Editing a nanobody against a bacterial four-helix bundle protein

An arginine, long, flexible and positively charged, is the most distinctive residue on the helical surface considered here. It belongs to the target, a bacterial four helix bundle protein, whose sequence below may represent just one domain. The binder is a nanobody of 119 residues.

Target sequence: MLKDLHERVPKFSKQYKYLLGEKMLGCCAECIVLINQISTERENEKRIVYVSEISINISKLLTYVRVANELHQLGKENAYFFLSEKILDILNQTENWKKFLQKR

Starting nanobody: QVQLVESGGGLVQAGGSLRLSCGASGTITSFDDFGWYRQASGKQRELVASILSSGTTYYADSVKGRFTISRDNAKNTVYLQMNSLKPEDTAVYYCKAIVFSDTYIRSYWGQGTQVTVSS

Predicted complex (target, then binder):
Amino acid sequence: MLKDLHERVPKFSKQYKYLLGEKMLGCCAECIVLINQISTERENEKRIVYVSEISINISKLLTYVRVANELHQLGKENAYFFLSEKILDILNQTENWKKFLQKR
Amino acid sequence: QVQLVESGGGLVQAGGSLRLSCGASGTITSFDDFGWYRQASGKQRELVASILSSGTTYYADSVKGRFTISRDNAKNTVYLQMNSLKPEDTAVYYCKAIVFSDTYIRSYWGQGTQVTVSS
Repeated sequence: MLKDLHERVPKFSKQYKYLLGEKMLGCCAECIVLINQISTERENEKRIVYVSEISINISKLLTYVRVANELHQLGKENAYFFLSEKILDILNQTENWKKFLQKR
Repeated sequence: QVQLVESGGGLVQAGGSLRLSCGASGTITSFDDFGWYRQASGKQRELVASILSSGTTYYADSVKGRFTISRDNAKNTVYLQMNSLKPEDTAVYYCKAIVFSDTYIRSYWGQGTQVTVSS
């Protein structure tokens, strides 16, 4: 996902890089931060909170990708459905991770 | 929960036309996005056309100018008008929706409808 966005965001028009592209990359960066926090966290309840925050950021990312598509920023081929499949797969994996932690 | 039901498939002669329908039921809102995919025997499923709640459309190069996607938000139904059909359009056609709700974002697939184009 981050690689796909890294390839596409630089092609945005200048104004949309600041308004939208940076928000999209920010969601990815926040997920990386949360993953690192989980790796050092011993309390399962806190791990569940961090995984839930990852889900929120992934959902925001999909929303930003949809807006980018509506503003014709994803290039000439329609990448929205391609990116959405990857994002939804990550979201499903994140939800499975949460369920695993809730069981212990 | 959302259910998608495709209809309108069948056997048609090359050069003919078919109109596929995808009826959506359940917790679908007017902001949901739809896509039509197809899968020919032995091939990967491919996106053929899509329509967003805004009306924005996309078409694969192989169908541009021949296929038209449209939606009827009042009926929660998406259509694929397929004109100038060719034998290579033979496939199972699937409807996909991306559903946006207050608490989740999910995708759903229909069961598929067979389209067969004879030479």

That arginine is the target's R66. Residues are numbered sequentially along each chain, without an antibody numbering scheme, and every edit is in the nanobody. All structures and outcomes here come from computation, and none from measurement. Each mutant is built on and compared with the reference, the best design so far. At first this is the starting nanobody, which cannot be placed on the target with confidence.

1. Problem: What happens when S54H adds an imidazole ring to the binder's CDR2 and Y58N replaces an aromatic ring there with a small amide? Solution: The mutant comes out behind in the prediction. Neither it nor the reference has a trustworthy position on the target, so no particular contact can be blamed.

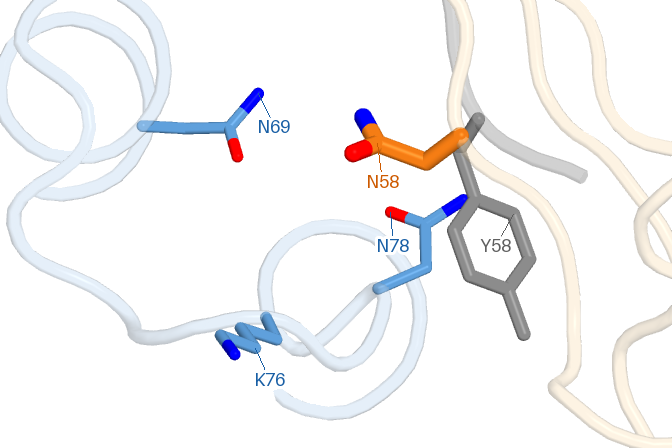
Y58N near target N69, K76 and N78; in all close-ups the old side chain is gray, the new one orange and the target's residues blue. Only one of the repeated predictions is pictured each time, with dashes for its possible hydrogen bonds; some don't hold up in repeat predictions, and the text doesn't count them.

2. Problem: How does CDR1 take two tryptophans, F31W and D33W? Solution: Computed binding goes down. Tryptophan offers a broad surface to bury, and D33W also removes a negative charge, but the complex remains too uncertain to show whether either change matters.

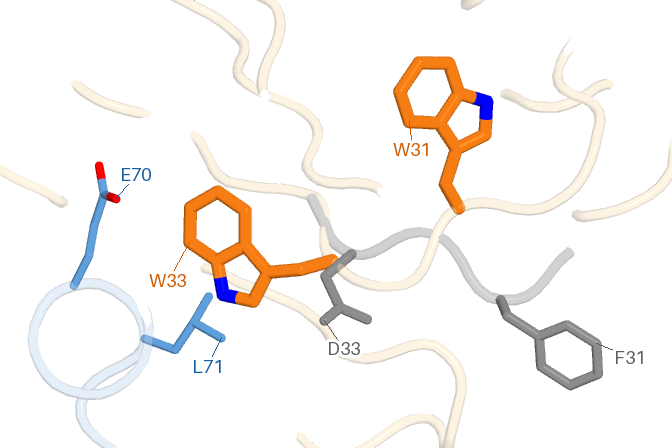
F31W and D33W near target E70 and L71, with the old binder laid onto the new pose.

3. Problem: In CDR2, L52D trades a hydrophobic side chain for an acid, while S54G frees the backbone. What follows? Solution: This is a poorer predicted binder. The docking is still unresolved, leaving no reliable contacts to explain why.

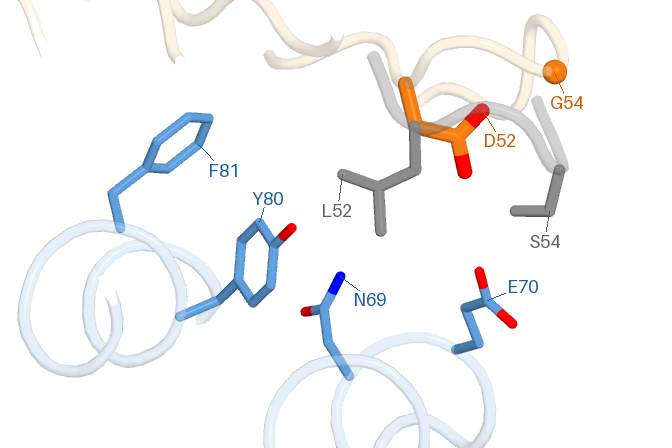
L52D and S54G near target N69, E70, Y80 and F81.

4. Problem: What about moving to CDR3, where K96M removes a positive charge and I98E adds a negative one? Solution: Predicted binding is weaker. The loop becomes more acidic, but without a credible arrangement of the two proteins we cannot tie the result to charge.

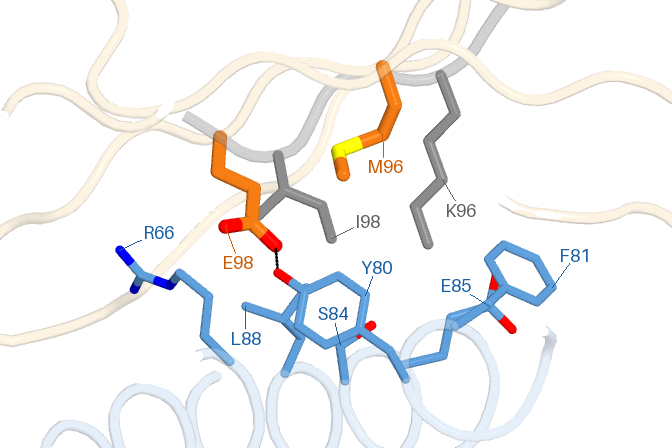
K96M and I98E near target R66, Y80, F81, S84, E85 and L88.

5. Problem: Suppose S54G is paired with L52A, which shortens the CDR2 leucine without charging it. How does that compare? Solution: The pair is expected to reduce affinity, and the placement stays uncertain. Mutants 3 and 5 both lose the leucine and both gain the glycine, so either change could be responsible.

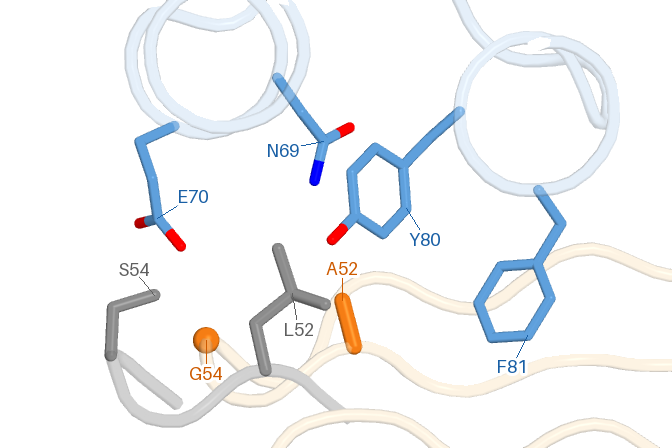
L52A and S54G near target N69, E70, Y80 and F81.

6. Problem: F34L removes a ring from CDR1, and Y58W enlarges one in CDR2. What is the net effect? Solution: Computed binding is about unchanged. No dependable binding mode emerges, and the starting nanobody remains the reference.

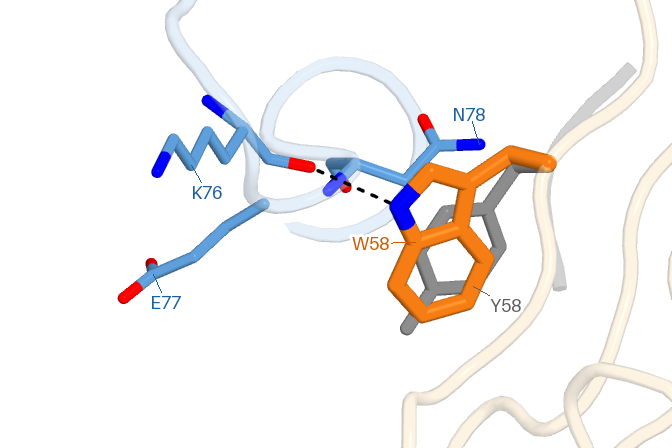
Y58W near target K76, E77 and N78.

7. Problem: What do we get from S50R, a long cation in CDR2, together with Y58F, which drops a hydroxyl from the same loop? Solution: The mutant comes out ahead in the prediction, and it now docks convincingly. Binder R50 forms a salt bridge with target E85, hydrogen-bonds to S84 and lies against F81. Binder F58 rests on target N78 and F81. Arginine plausibly suits this spot because its flat, charged tip can meet an acid and a hydroxyl beside an aromatic ring. The edits share the credit, and both enter the reference.

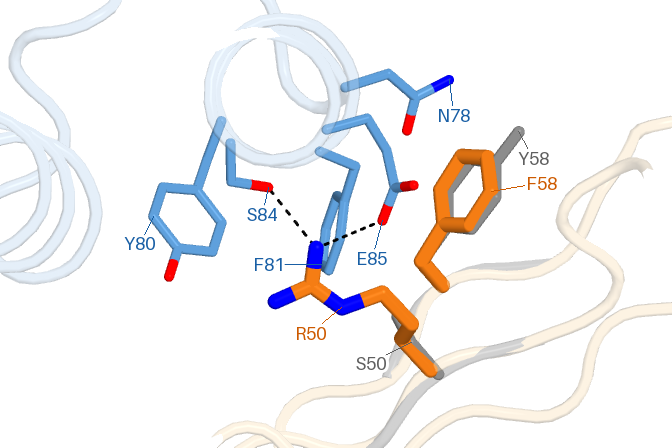
S50R and Y58F near target N78, Y80, F81, S84 and E85, with the old binder laid onto the new pose.

8. Problem: What if F58Y restores that hydroxyl while F31V shrinks a CDR1 side chain? Solution: Predicted binding is weaker, and the docking becomes uncertain again. In the reference, the backbone of binder F31 hydrogen-bonds to target R66, and F58 lies against N78 and F81. Valine could make the same backbone bond, so a changed loop shape or a poorly accommodated hydroxyl may be the cause.

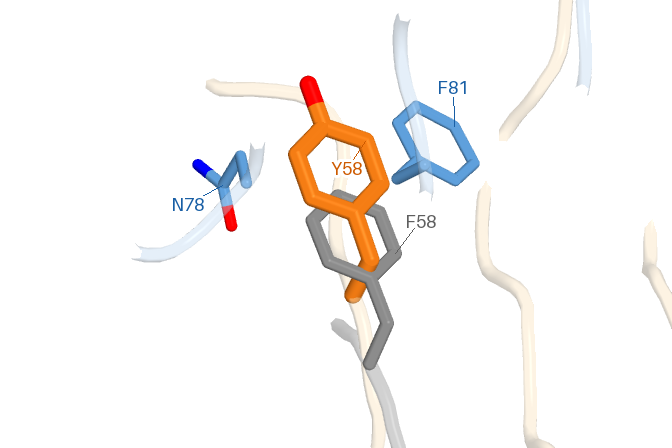
F58Y near target N78 and F81.

9. Problem: What does a longer polar side chain do in CDR3, with S107Q alone? Solution: This edit is expected to enhance affinity. The serine only grazes target L88, whereas the glutamine rests against it and hydrogen-bonds to its backbone. The extra reach probably lets one side chain supply both packing and a polar bond. Q107 is carried forward.

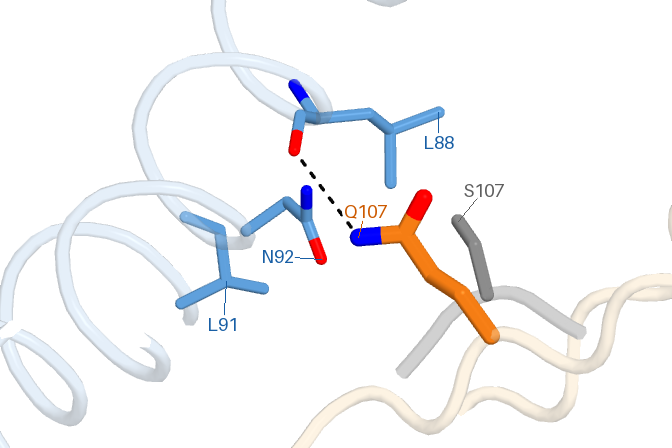
S107Q near target L88, L91 and N92.

10. Problem: How do two new charges fare, F58R in CDR2 and Q107E in CDR3? Solution: Computed binding goes down sharply. Binder R58 still lies against target N78 and F81, but E107 gives up the L88 contacts for a hydrogen bond to N92. Unlike glutamine, a charged glutamate cannot donate to a backbone carbonyl, which may explain the switch. The binder's framework residues Y37 and L47 also stop packing against target E85. New hydrogen bonds to target R66, from binder S53 and the F31 backbone, evidently do not compensate.

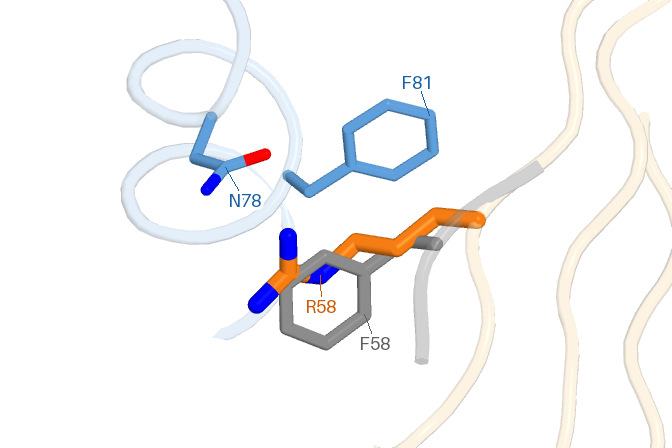
F58R near target N78 and F81.

11. Problem: What comes of two conservative hydrophobic swaps, L52M in CDR2 and I98L in CDR3? Solution: The mutant is about level with the reference in the prediction. Binder M52 keeps the leucine's contacts with target Y80 and F81 and adds R66, while L98 sits more fully against L88. Binder D33 gains a salt bridge to R66 and a hydrogen bond to Y80, and S53 bonds to R66. However, binder I105 leaves target L91, and Q107 loses its bond to the L88 backbone. Gains and losses seem to cancel, and the reference stays.

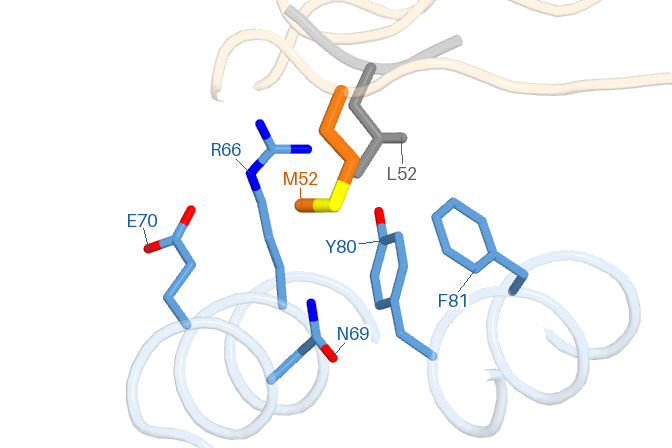
L52M near target R66, N69, E70, Y80 and F81.

12. Problem: In CDR2, R50K changes the kind of cation and L52T introduces a shorter, more polar residue. Where does that leave us? Solution: With a poorer predicted binder. K50 reproduces arginine's contacts with target F81, S84 and E85, while T52 keeps Y80 but loses F81. Binder Q107 shifts its hydrogen bond from L88 to N92. Although binder L47 picks up F81 and D33 bonds to Y80, the thinner packing at position 52 or the Q107 shift may cost more. Lysine's own effect is not isolated.

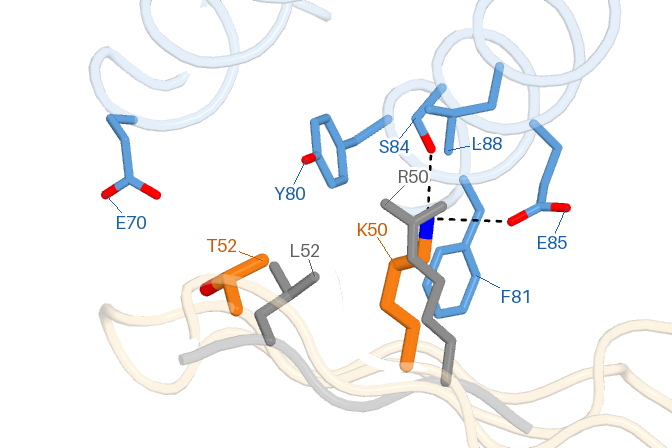
R50K and L52T near target E70, Y80, F81, S84, E85 and L88.

13. Problem: What is the effect of trimming CDR3 twice, with S101G and I105V? Solution: Predicted binding is much stronger. Binder V105 keeps isoleucine's packing against target S59, L62 and L91 and adds a backbone hydrogen bond to S59. Position 101 has no lasting target contact before or after. Elsewhere in the binder, T103 settles against target I56, Y104 against S55, and S53 hydrogen-bonds to R66. A flexible glycine and a smaller hydrophobe may together let the loop sit closer. Both edits join the reference.

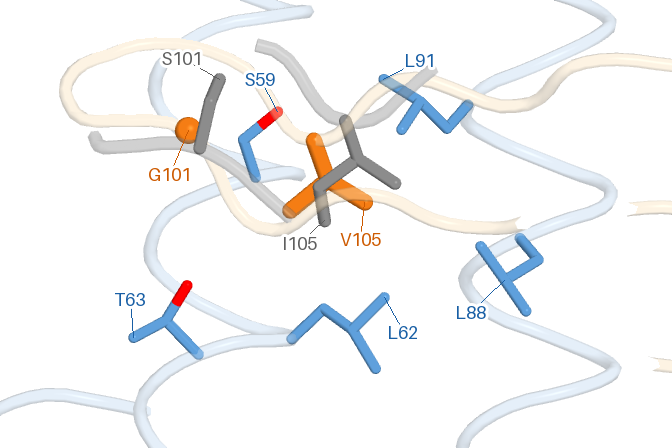
S101G and I105V near target S59, L62, T63, L88 and L91.

14. Problem: What does D33L do alone, replacing a CDR1 acid with a hydrophobe of similar shape? Solution: It is expected to reduce affinity greatly. Either residue merely brushes target Y80, and the only contact lost is binder S53's hydrogen bond to R66. That hardly explains so large a drop. The aspartate may support the neighboring loop or complement R66's charge from a distance.

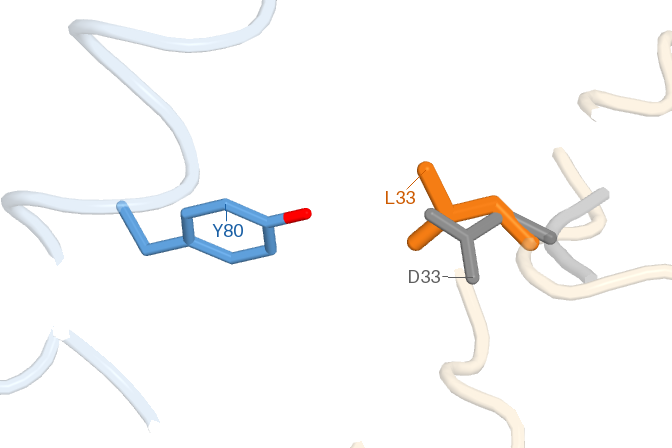
D33L near target Y80.

15. Problem: In CDR3, F100Y adds a hydroxyl and Y104R swaps a ring for a cation. Which way does the prediction move? Solution: The mutant comes out behind. Binder F100 lies against target L62, T63 and R66, whereas Y100 keeps only R66. Binder R104 leaves target S55 and I56 for a salt bridge with E95, which also brings it near the like-charged target K98. The binder's T103 loses I56, and its S53 loses R66. The new ion pair apparently does not repay the lost packing and possible repulsion.

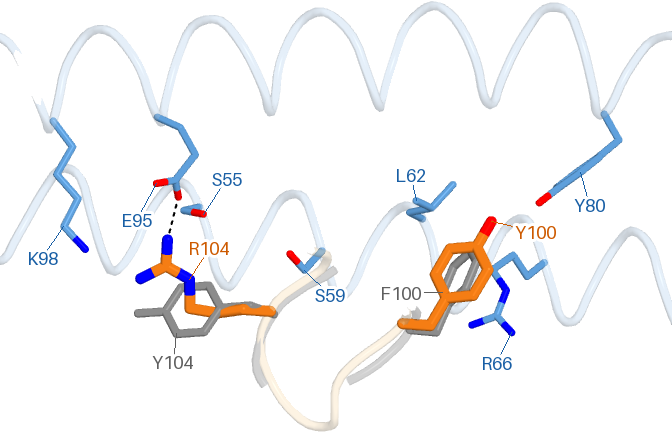
F100Y and Y104R near target S55, S59, L62, R66, Y80, E95 and K98.

16. Problem: How does a more hydrophobic CDR3 behave, with Y104W and Q107L? Solution: It makes a far poorer predicted binder. L107 touches target L88, L91 and N92, but its side chain cannot make glutamine's hydrogen bond. W104 abandons target S55 and I56 and only skims S59, and binder T103 again loses I56. The larger ring may not fit where tyrosine does, though either edit could drive the loss.

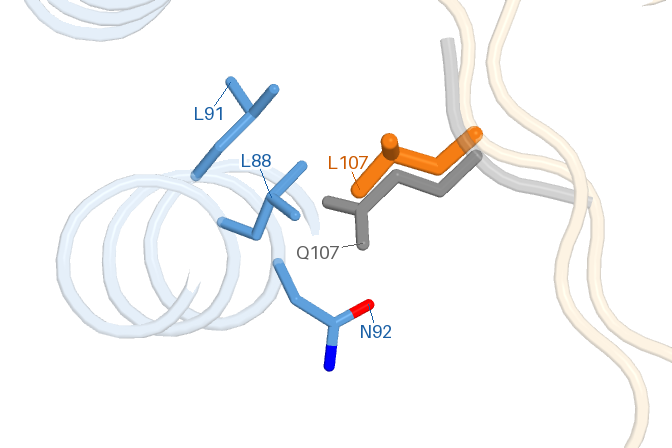
Q107L near target L88, L91 and N92.

17. Problem: What happens with two glycines, D32G in CDR1 and R50G in CDR2? Solution: Computed binding goes down steeply. Binder D32's packing and salt bridge with target R66 vanish, as do R50's bonds to S84 and E85, and G50 scarcely reaches F81. Binder L47 loses E85, V105 loses L91, and Q107 loses its bond to L88. Binder D33 gains contacts with R66 and Y80 without making up the difference. The charge pairs probably anchor the wider interface, but their separate worth is unknown.

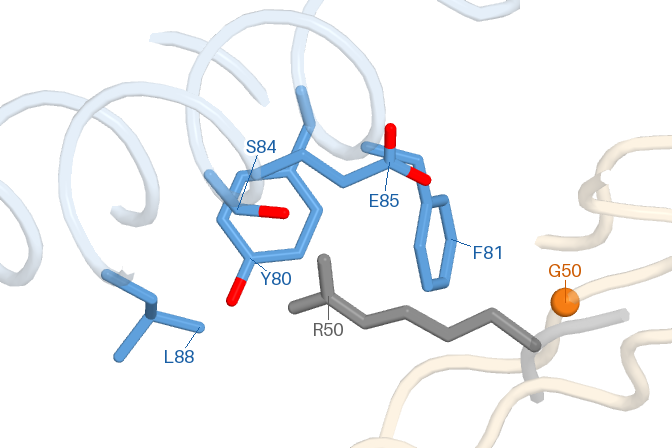
R50G near target Y80, F81, S84, E85 and L88.

18. Problem: What if the large ring in this stretch of CDR3 moves one place, through T103W and Y104Q? Solution: Predicted binding is weaker. W103 loses threonine's contact with target I56 and just grazes S59. Q104 exchanges tyrosine's packing against S55 and I56 for a hydrogen bond to E95. As in mutants 15 and 16, the decline accompanies a retreat from I56, suggesting that T103 and Y104 suit this patch as a pair.

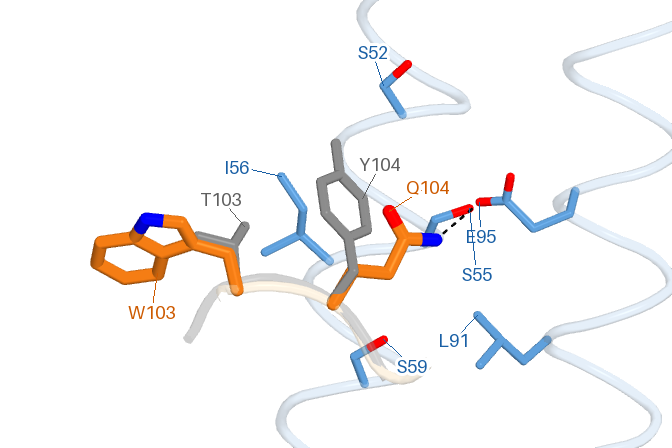
T103W and Y104Q near target S52, S55, I56, S59, L91 and E95.

The best design overall is mutant 13, carrying S50R, Y58F, S101G, I105V and S107Q. It is a far better predicted binder than the starting nanobody, and its interface is modelled with confidence.

Final nanobody: QVQLVESGGGLVQAGGSLRLSCGASGTITSFDDFGWYRQASGKQRELVARILSSGTTFYADSVKGRFTISRDNAKNTVYLQMNSLKPEDTAVYYCKAIVFGDTYVRQYWGQGTQVTVSS

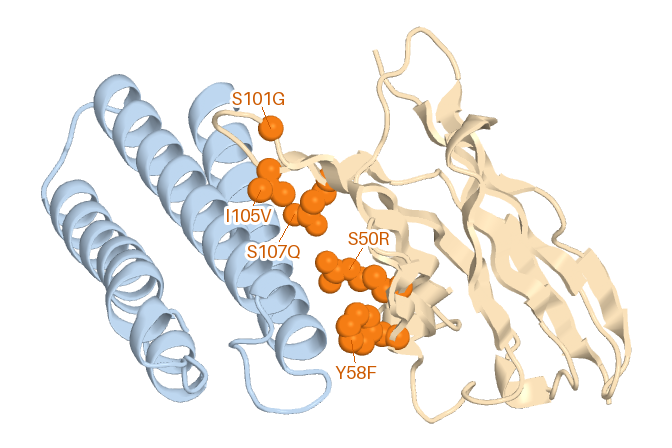
The whole final complex, with the target pale blue, the binder pale orange and the side chains that differ from the start as orange spheres.

What does this target want from a binder? The predictions favor complementary charges on both sides of its Y80 and F81 rings. An acid at binder position 32 meets target R66, helped by a hydrogen bond from S53. An arginine at 50 meets S84 and E85, with framework Y37 and L47 also against E85. The rings themselves take hydrophobic partners: leucine at 52 (methionine appears tolerated) and phenylalanine at 58.

In CDR3, the predictions favor close fit over bulk. Binder F100 covers target L62, T63 and R66, while T103 and Y104 cover I56 and, through the tyrosine, S55. A compact valine at 105, together with glycine at 101, sits against S59, L62 and L91. Target L88 takes an aliphatic residue at 98 and a neutral amide at 107 that can reach its backbone.

The predictions argue against replacing binder D33 with a hydrophobe, stripping the charges at 32 and 50, putting tryptophan at 103 or 104, trading the I56 contacts for a bond to target E95, or giving up the hydrogen bond from Q107. Only the preferences for D33 and Q107 rest on single edits, and the others are inferred from modelled contacts and paired changes.